# Nanobody variants against bacterial large ribosomal subunit protein uL22

Target sequence: MVSAGRAVAKYIKTSPYKMRKVIDLIRGKDVNLALGLLENVEKRSRIYLIRALKSAIASAKQGGKVKQDDLFIWKITADDGPTMRRYKAAAMGRATMIRKRTSHITIELGRTETPKIGKK

Starting nanobody, numbered sequentially rather than by an antibody scheme: EVQLVESGGGVVQPGGSLRLSCAASGFTVSDHLMYWYRQAAGIERELIASINMSGRIHYVDSVKGRFTISRDNSENTMYLQMNSLRAEDTGLYYCTALLFPYGSLYGEGELYWGQGTLVTVSS

All structures and effects on binding are computed predictions, not measurements.

## G107→I and E108→L

In the binder's CDR3, G107 grazes the target around W74, while E108 rests on target W74 and K75. In the double mutant, predicted recognition of the target is far poorer. No reliable pose emerges to separate the mutations, and the starting design remains the parent.

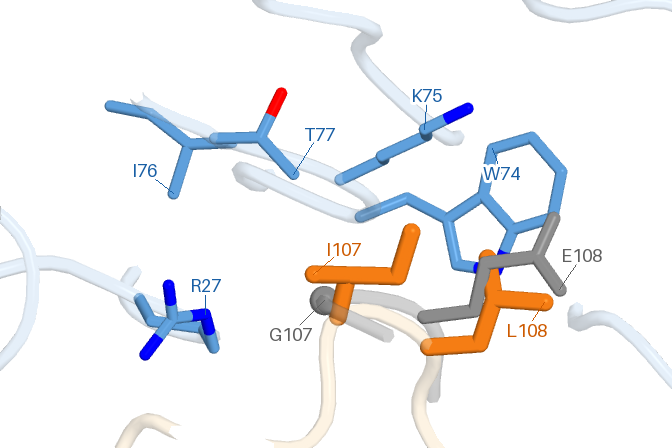
G107→I and E108→L, with old side chains gray, new ones orange, and target R27, W74, K75, I76 and T77 blue. In every panel, a dashed line is a polar contact in that particular model; the description keeps to bonds found in a majority of the models.

## E108→W and L111→Q

Binder E108 lies against target W74 and K75, and L111 against target P115. Predicted affinity stays about level, so the parent is kept. W108 preserves the old contacts and adds target G118, while Q111 leaves P115 and only brushes target I117. A gain may offset a loss, or neither may matter much.

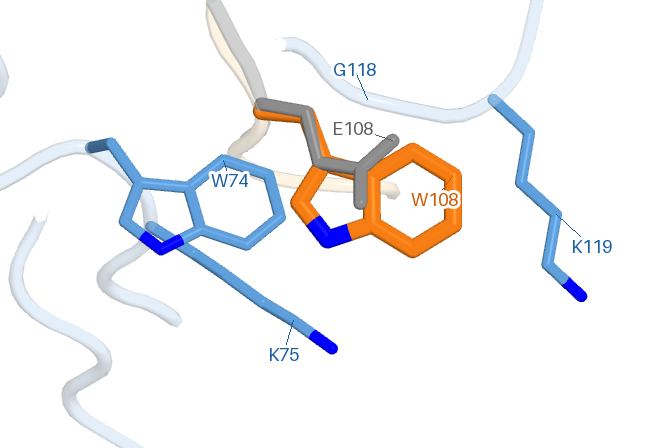
E108→W beside target W74, K75, G118 and K119.

## M53→D

M53, in CDR2, contacts target K29, D30 and L33. The mutant is predicted to preserve affinity and is not adopted. D53 retains target K29 and hydrogen-bonds to the D30 backbone, which may compensate for lost packing.

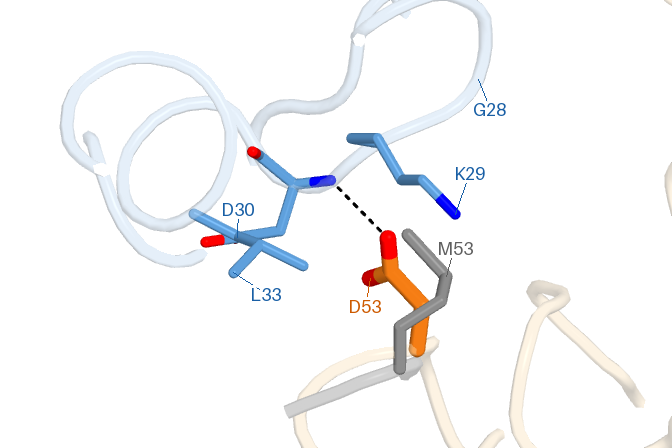
M53→D beside target G28, K29, D30 and L33.

## S54→K and L98→Y

Binder S54 hydrogen-bonds to target D30, and L98 sits against target F72. With both mutations, binding is expected to fall sharply, and the parent stands. The mutant cannot be placed reliably; either larger side chain might crowd the interface.

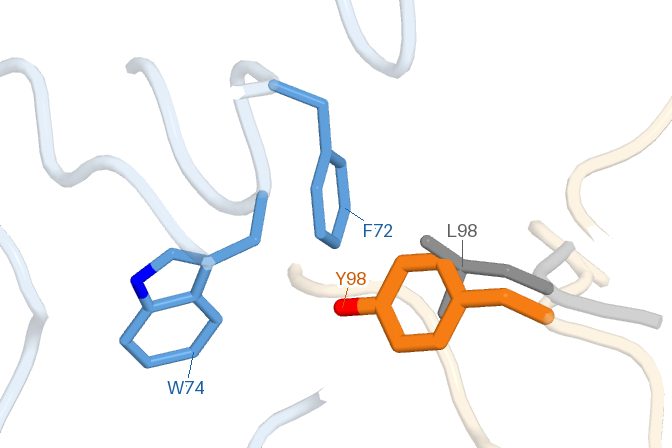
L98→Y beside target F72 and W74.

## Y35→E and G107→F

Y35, in CDR1, contacts target T112 and P115, while G107 skims the target's W74 strand. Modelled recognition is much poorer, and both mutations are dropped. No dependable pose shows why, although glutamate would replace aromatic packing with a charge.

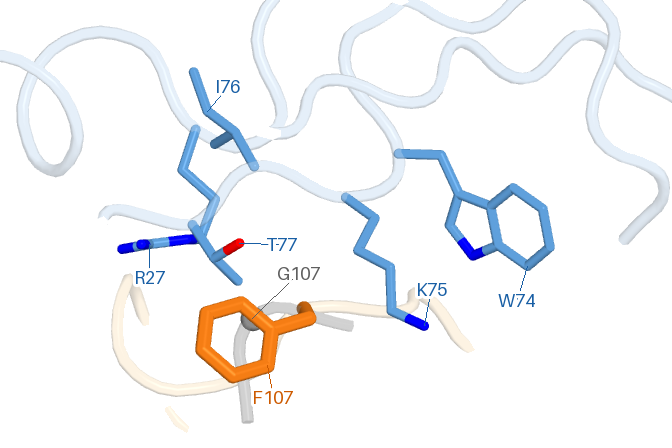
G107→F beside target R27, W74, K75, I76 and T77.

## L33→Y

The binder's L33, in CDR1, rests on target F72 and T112. Predicted affinity drops, so leucine stays. The new contacts are uncertain, but a rigid ring may fit this space poorly.

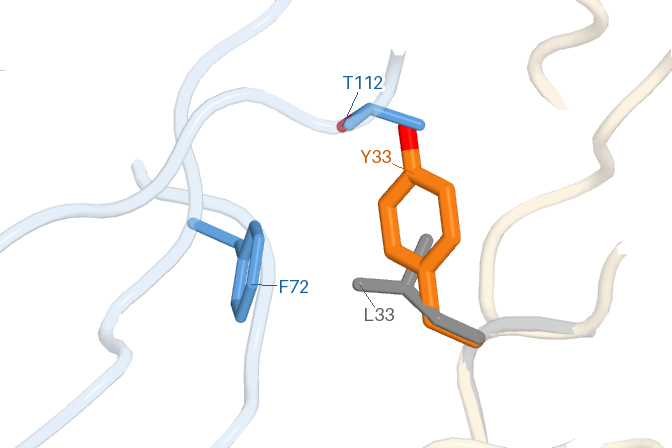
L33→Y overlaid on the parent's pose, with target F72 and T112.

## L111→Y

Binder L111 touches target P115. The mutant is classed as affinity-preserving in the prediction and is not retained. Y111 meets the same proline, suggesting room for a ring but little benefit from one.

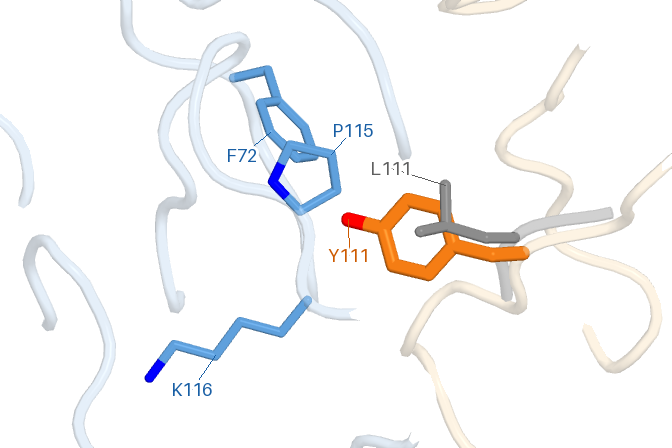
L111→Y beside target F72, P115 and K116.

## M53→Q and F100→W

Binder M53 contacts target K29, D30 and L33, while F100, in CDR3, lies against target R27, G28 and W74. When both are replaced, binding is expected to rise, and this mutant becomes the parent.

Q53 keeps target K29 and L33 and hydrogen-bonds to the target's G28 backbone. W100 keeps the old ring's contacts, reaches target F72 and hydrogen-bonds to the target's W74 backbone. The indole offers more surface and an NH donor that phenylalanine lacks, though either mutation could underlie the gain.

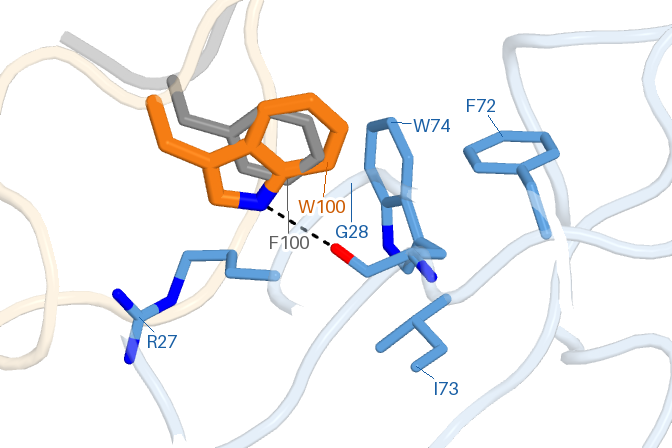
F100→W beside target R27, G28, F72, I73 and W74.

## Y35→L

Binder Y35 now hydrogen-bonds to the backbone of target T112 and leans on target P115. With leucine, predicted recognition is far poorer, so tyrosine stays. No pose is trustworthy, but hydrophobicity alone seems unable to replace the ring and its hydroxyl.

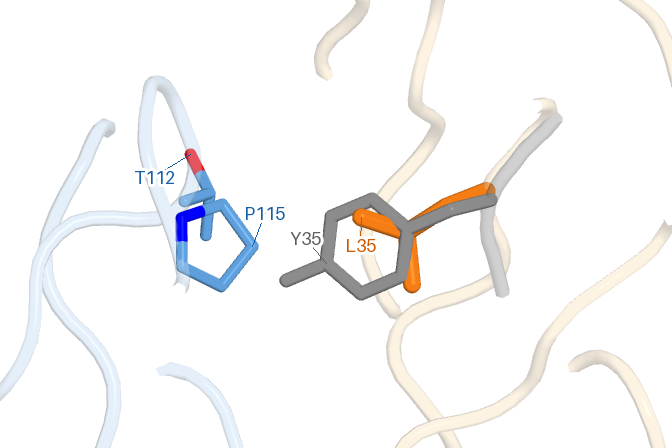
Y35→L beside target T112 and P115.

## W100→T

Binder W100 spans target R27, G28, F72 and W74. Computed affinity falls steeply, and the parent is kept. The model finds no convincing placement, probably because threonine is too small to cover the surface that phenylalanine or tryptophan does.

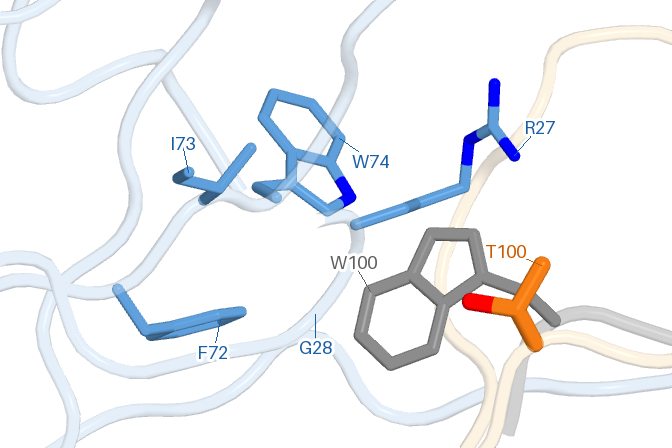
W100→T beside target R27, G28, F72, I73 and W74.

## H58→K and G107→Y

H58, in CDR2, hydrogen-bonds to target D70 and E113, while G107 makes only glancing contacts. The mutant is predicted to enhance affinity and becomes the parent.

K58 forms salt bridges with both acids, and Y107 settles against target K75 and T77. Binder Q53 and S54 also gain hydrogen bonds with target D30. Charge pairing and added packing may both contribute. Y107 also suggests that bulk alone at this position does not explain the earlier losses involving isoleucine and phenylalanine.

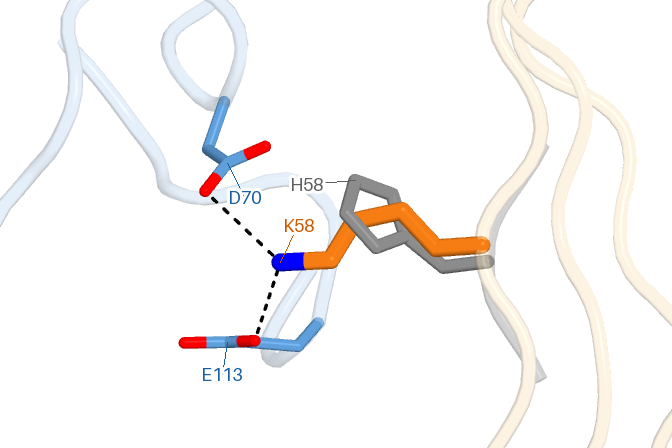
H58→K beside target D70 and E113.

## K58→L and Y107→G

Binder K58 pairs with target D70 and E113, and Y107 covers target K75 and T77. If both are replaced, binding is expected to weaken, so the parent stands. L58 touches only target T112, G107 makes little contact, and the recently gained bonds to target D30 disappear. These losses plausibly explain the decline without singling out either site.

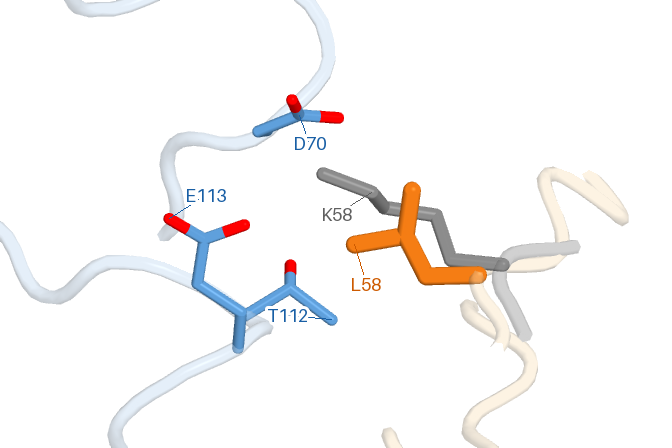
K58→L beside target D70, T112 and E113.

## R56→K

R56, in CDR2, lies against target D69 and forms a salt bridge with it. Predicted recognition is intact in the mutant, which is not carried forward. K56 keeps the bridge, so the two cations appear interchangeable here.

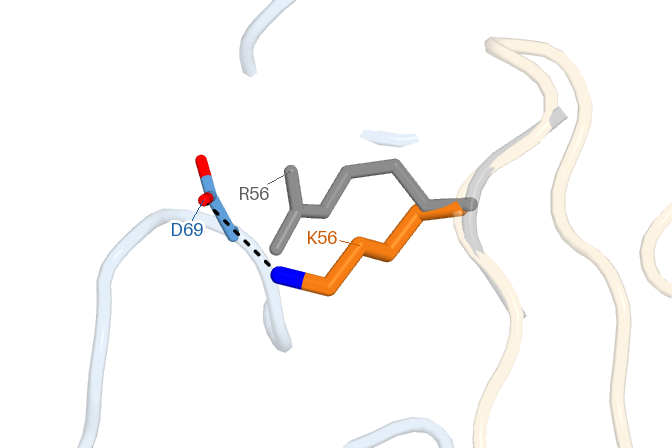
R56→K beside target D69.

## G109→D

G109, in CDR3, only brushes target W74 in this parent, although their backbones are hydrogen-bonded in the starting design. Modelled affinity drops sharply, and glycine stays. The pose is unresolved; the loop may need glycine's small size or backbone freedom.

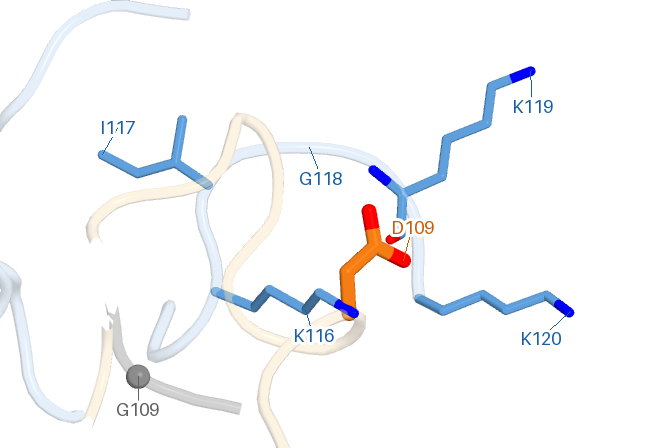
G109→D overlaid on the parent's pose, with target K116, I117, G118, K119 and K120.

## R56→W

Binder R56 engages target D69 through packing and a salt bridge. The mutant is computed to be affinity-enhancing and becomes the parent. W56 lies across target D69 and D70, and binder N52 gains a hydrogen bond to the D69 backbone. Binder K58 loses its packing against D70 but keeps its salt bridges. Broad contact seems worth more than charge at position 56, even beside acidic residues.

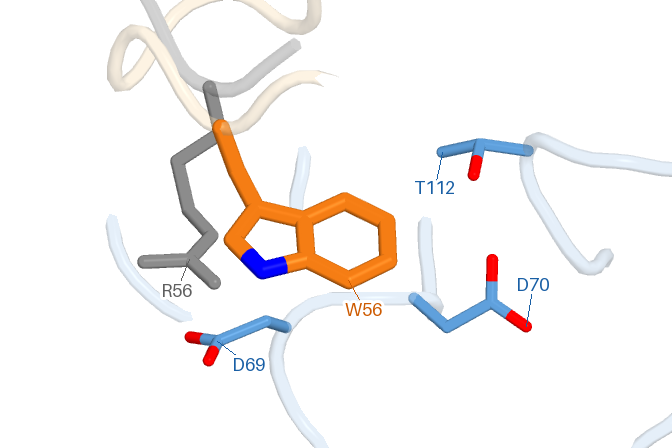
R56→W beside target D69, D70 and T112.

## W56→R and K58→L

Binder W56 covers target D69 and D70, while K58 bridges target D70 and E113. With both mutations, binding is expected to go down, and neither is kept.

R56 pairs with target D69 and D70 but approaches the like-charged target K67. L58 touches target D70 and T112 without salt bridges. Binder N52 loses its bond to target D69, and binder E108 its hold on target K75. Undoing the tryptophan gain could itself explain the decline, leaving leucine's share unclear.

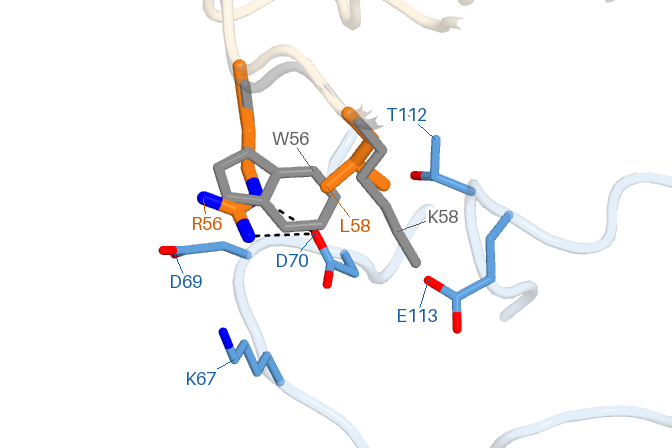
W56→R and K58→L beside target K67, D69, D70, T112 and E113.

## L33→R

Binder L33 still contacts target F72 and T112. Predicted affinity is essentially flat, and the parent is retained. R33 keeps target F72, hydrogen-bonds to T112 and forms a salt bridge with target D70. Binder K58 gains contact with T112, while framework L47 loses target E113. Flexible arginine may fit where tyrosine does not, but its polar bonds bring no evident net benefit.

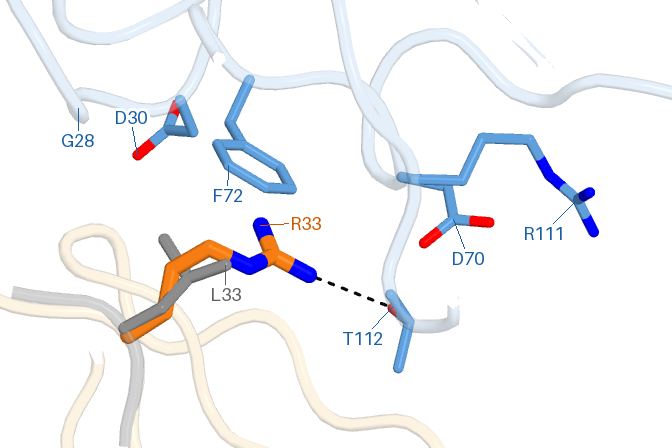
L33→R beside target G28, D30, D70, F72, R111 and T112.

## Q53→K and W100→S

Binder Q53 hydrogen-bonds to the backbones of target G28 and D30, and W100 covers target R27, G28, F72 and W74. Predicted recognition is far poorer, so the parent stands. No reliable pose is obtained. The threonine mutant suggests that losing the ring could suffice, so the effect of K53 is unknown.

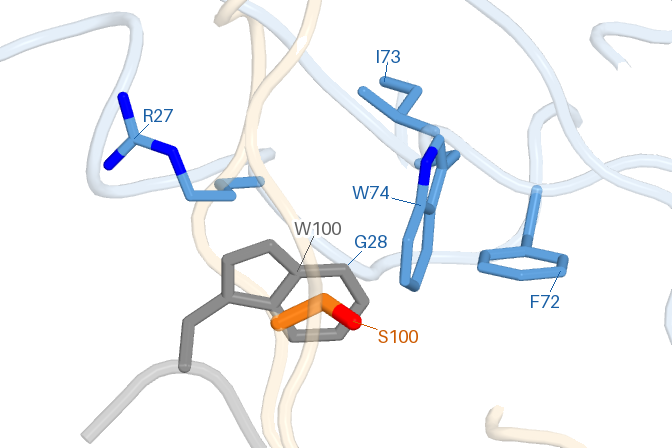
W100→S overlaid on the parent's pose, with target R27, G28, F72, I73 and W74.

## Final design and target preferences

The best design combines M53→Q, R56→W, H58→K, F100→W and G107→Y. Its predicted binding is far better than that of the starting nanobody, with moderate confidence in the interface.

Final sequence: EVQLVESGGGVVQPGGSLRLSCAASGFTVSDHLMYWYRQAAGIERELIASINQSGWIKYVDSVKGRFTISRDNSENTMYLQMNSLRAEDTGLYYCTALLWPYGSLYYEGELYWGQGTLVTVSS

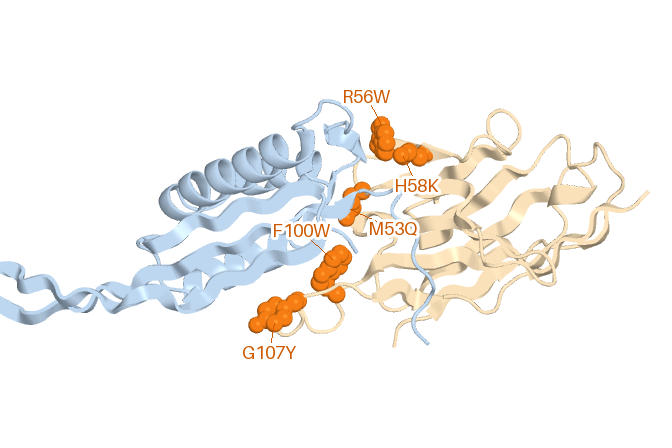
The final complex, with the target pale blue, the binder pale orange and side chains that differ from the start as orange spheres.

The predictions favor a large aromatic at binder position 100, against target R27, G28, F72 and W74, with binder L33 and L98 also meeting F72. At the target's acidic patch of D69, D70 and E113, they favor tryptophan at 56 for packing and lysine at 58 for salt bridges. Binder Y35 and Q53 supply hydrogen bonds to the target backbone, while S54 bonds to target D30 and E108 pairs with target K75. The gains for Q53 with W100, and for K58 with Y107, are seen only as pairs, and Y107 is not among the main final contacts.

Binder position 111 appears tolerant. The predictions disfavor small polar residues at 100, leucine at 35, tyrosine at 33 and aspartate in place of G109, and an extra salt bridge does not by itself ensure better predicted binding.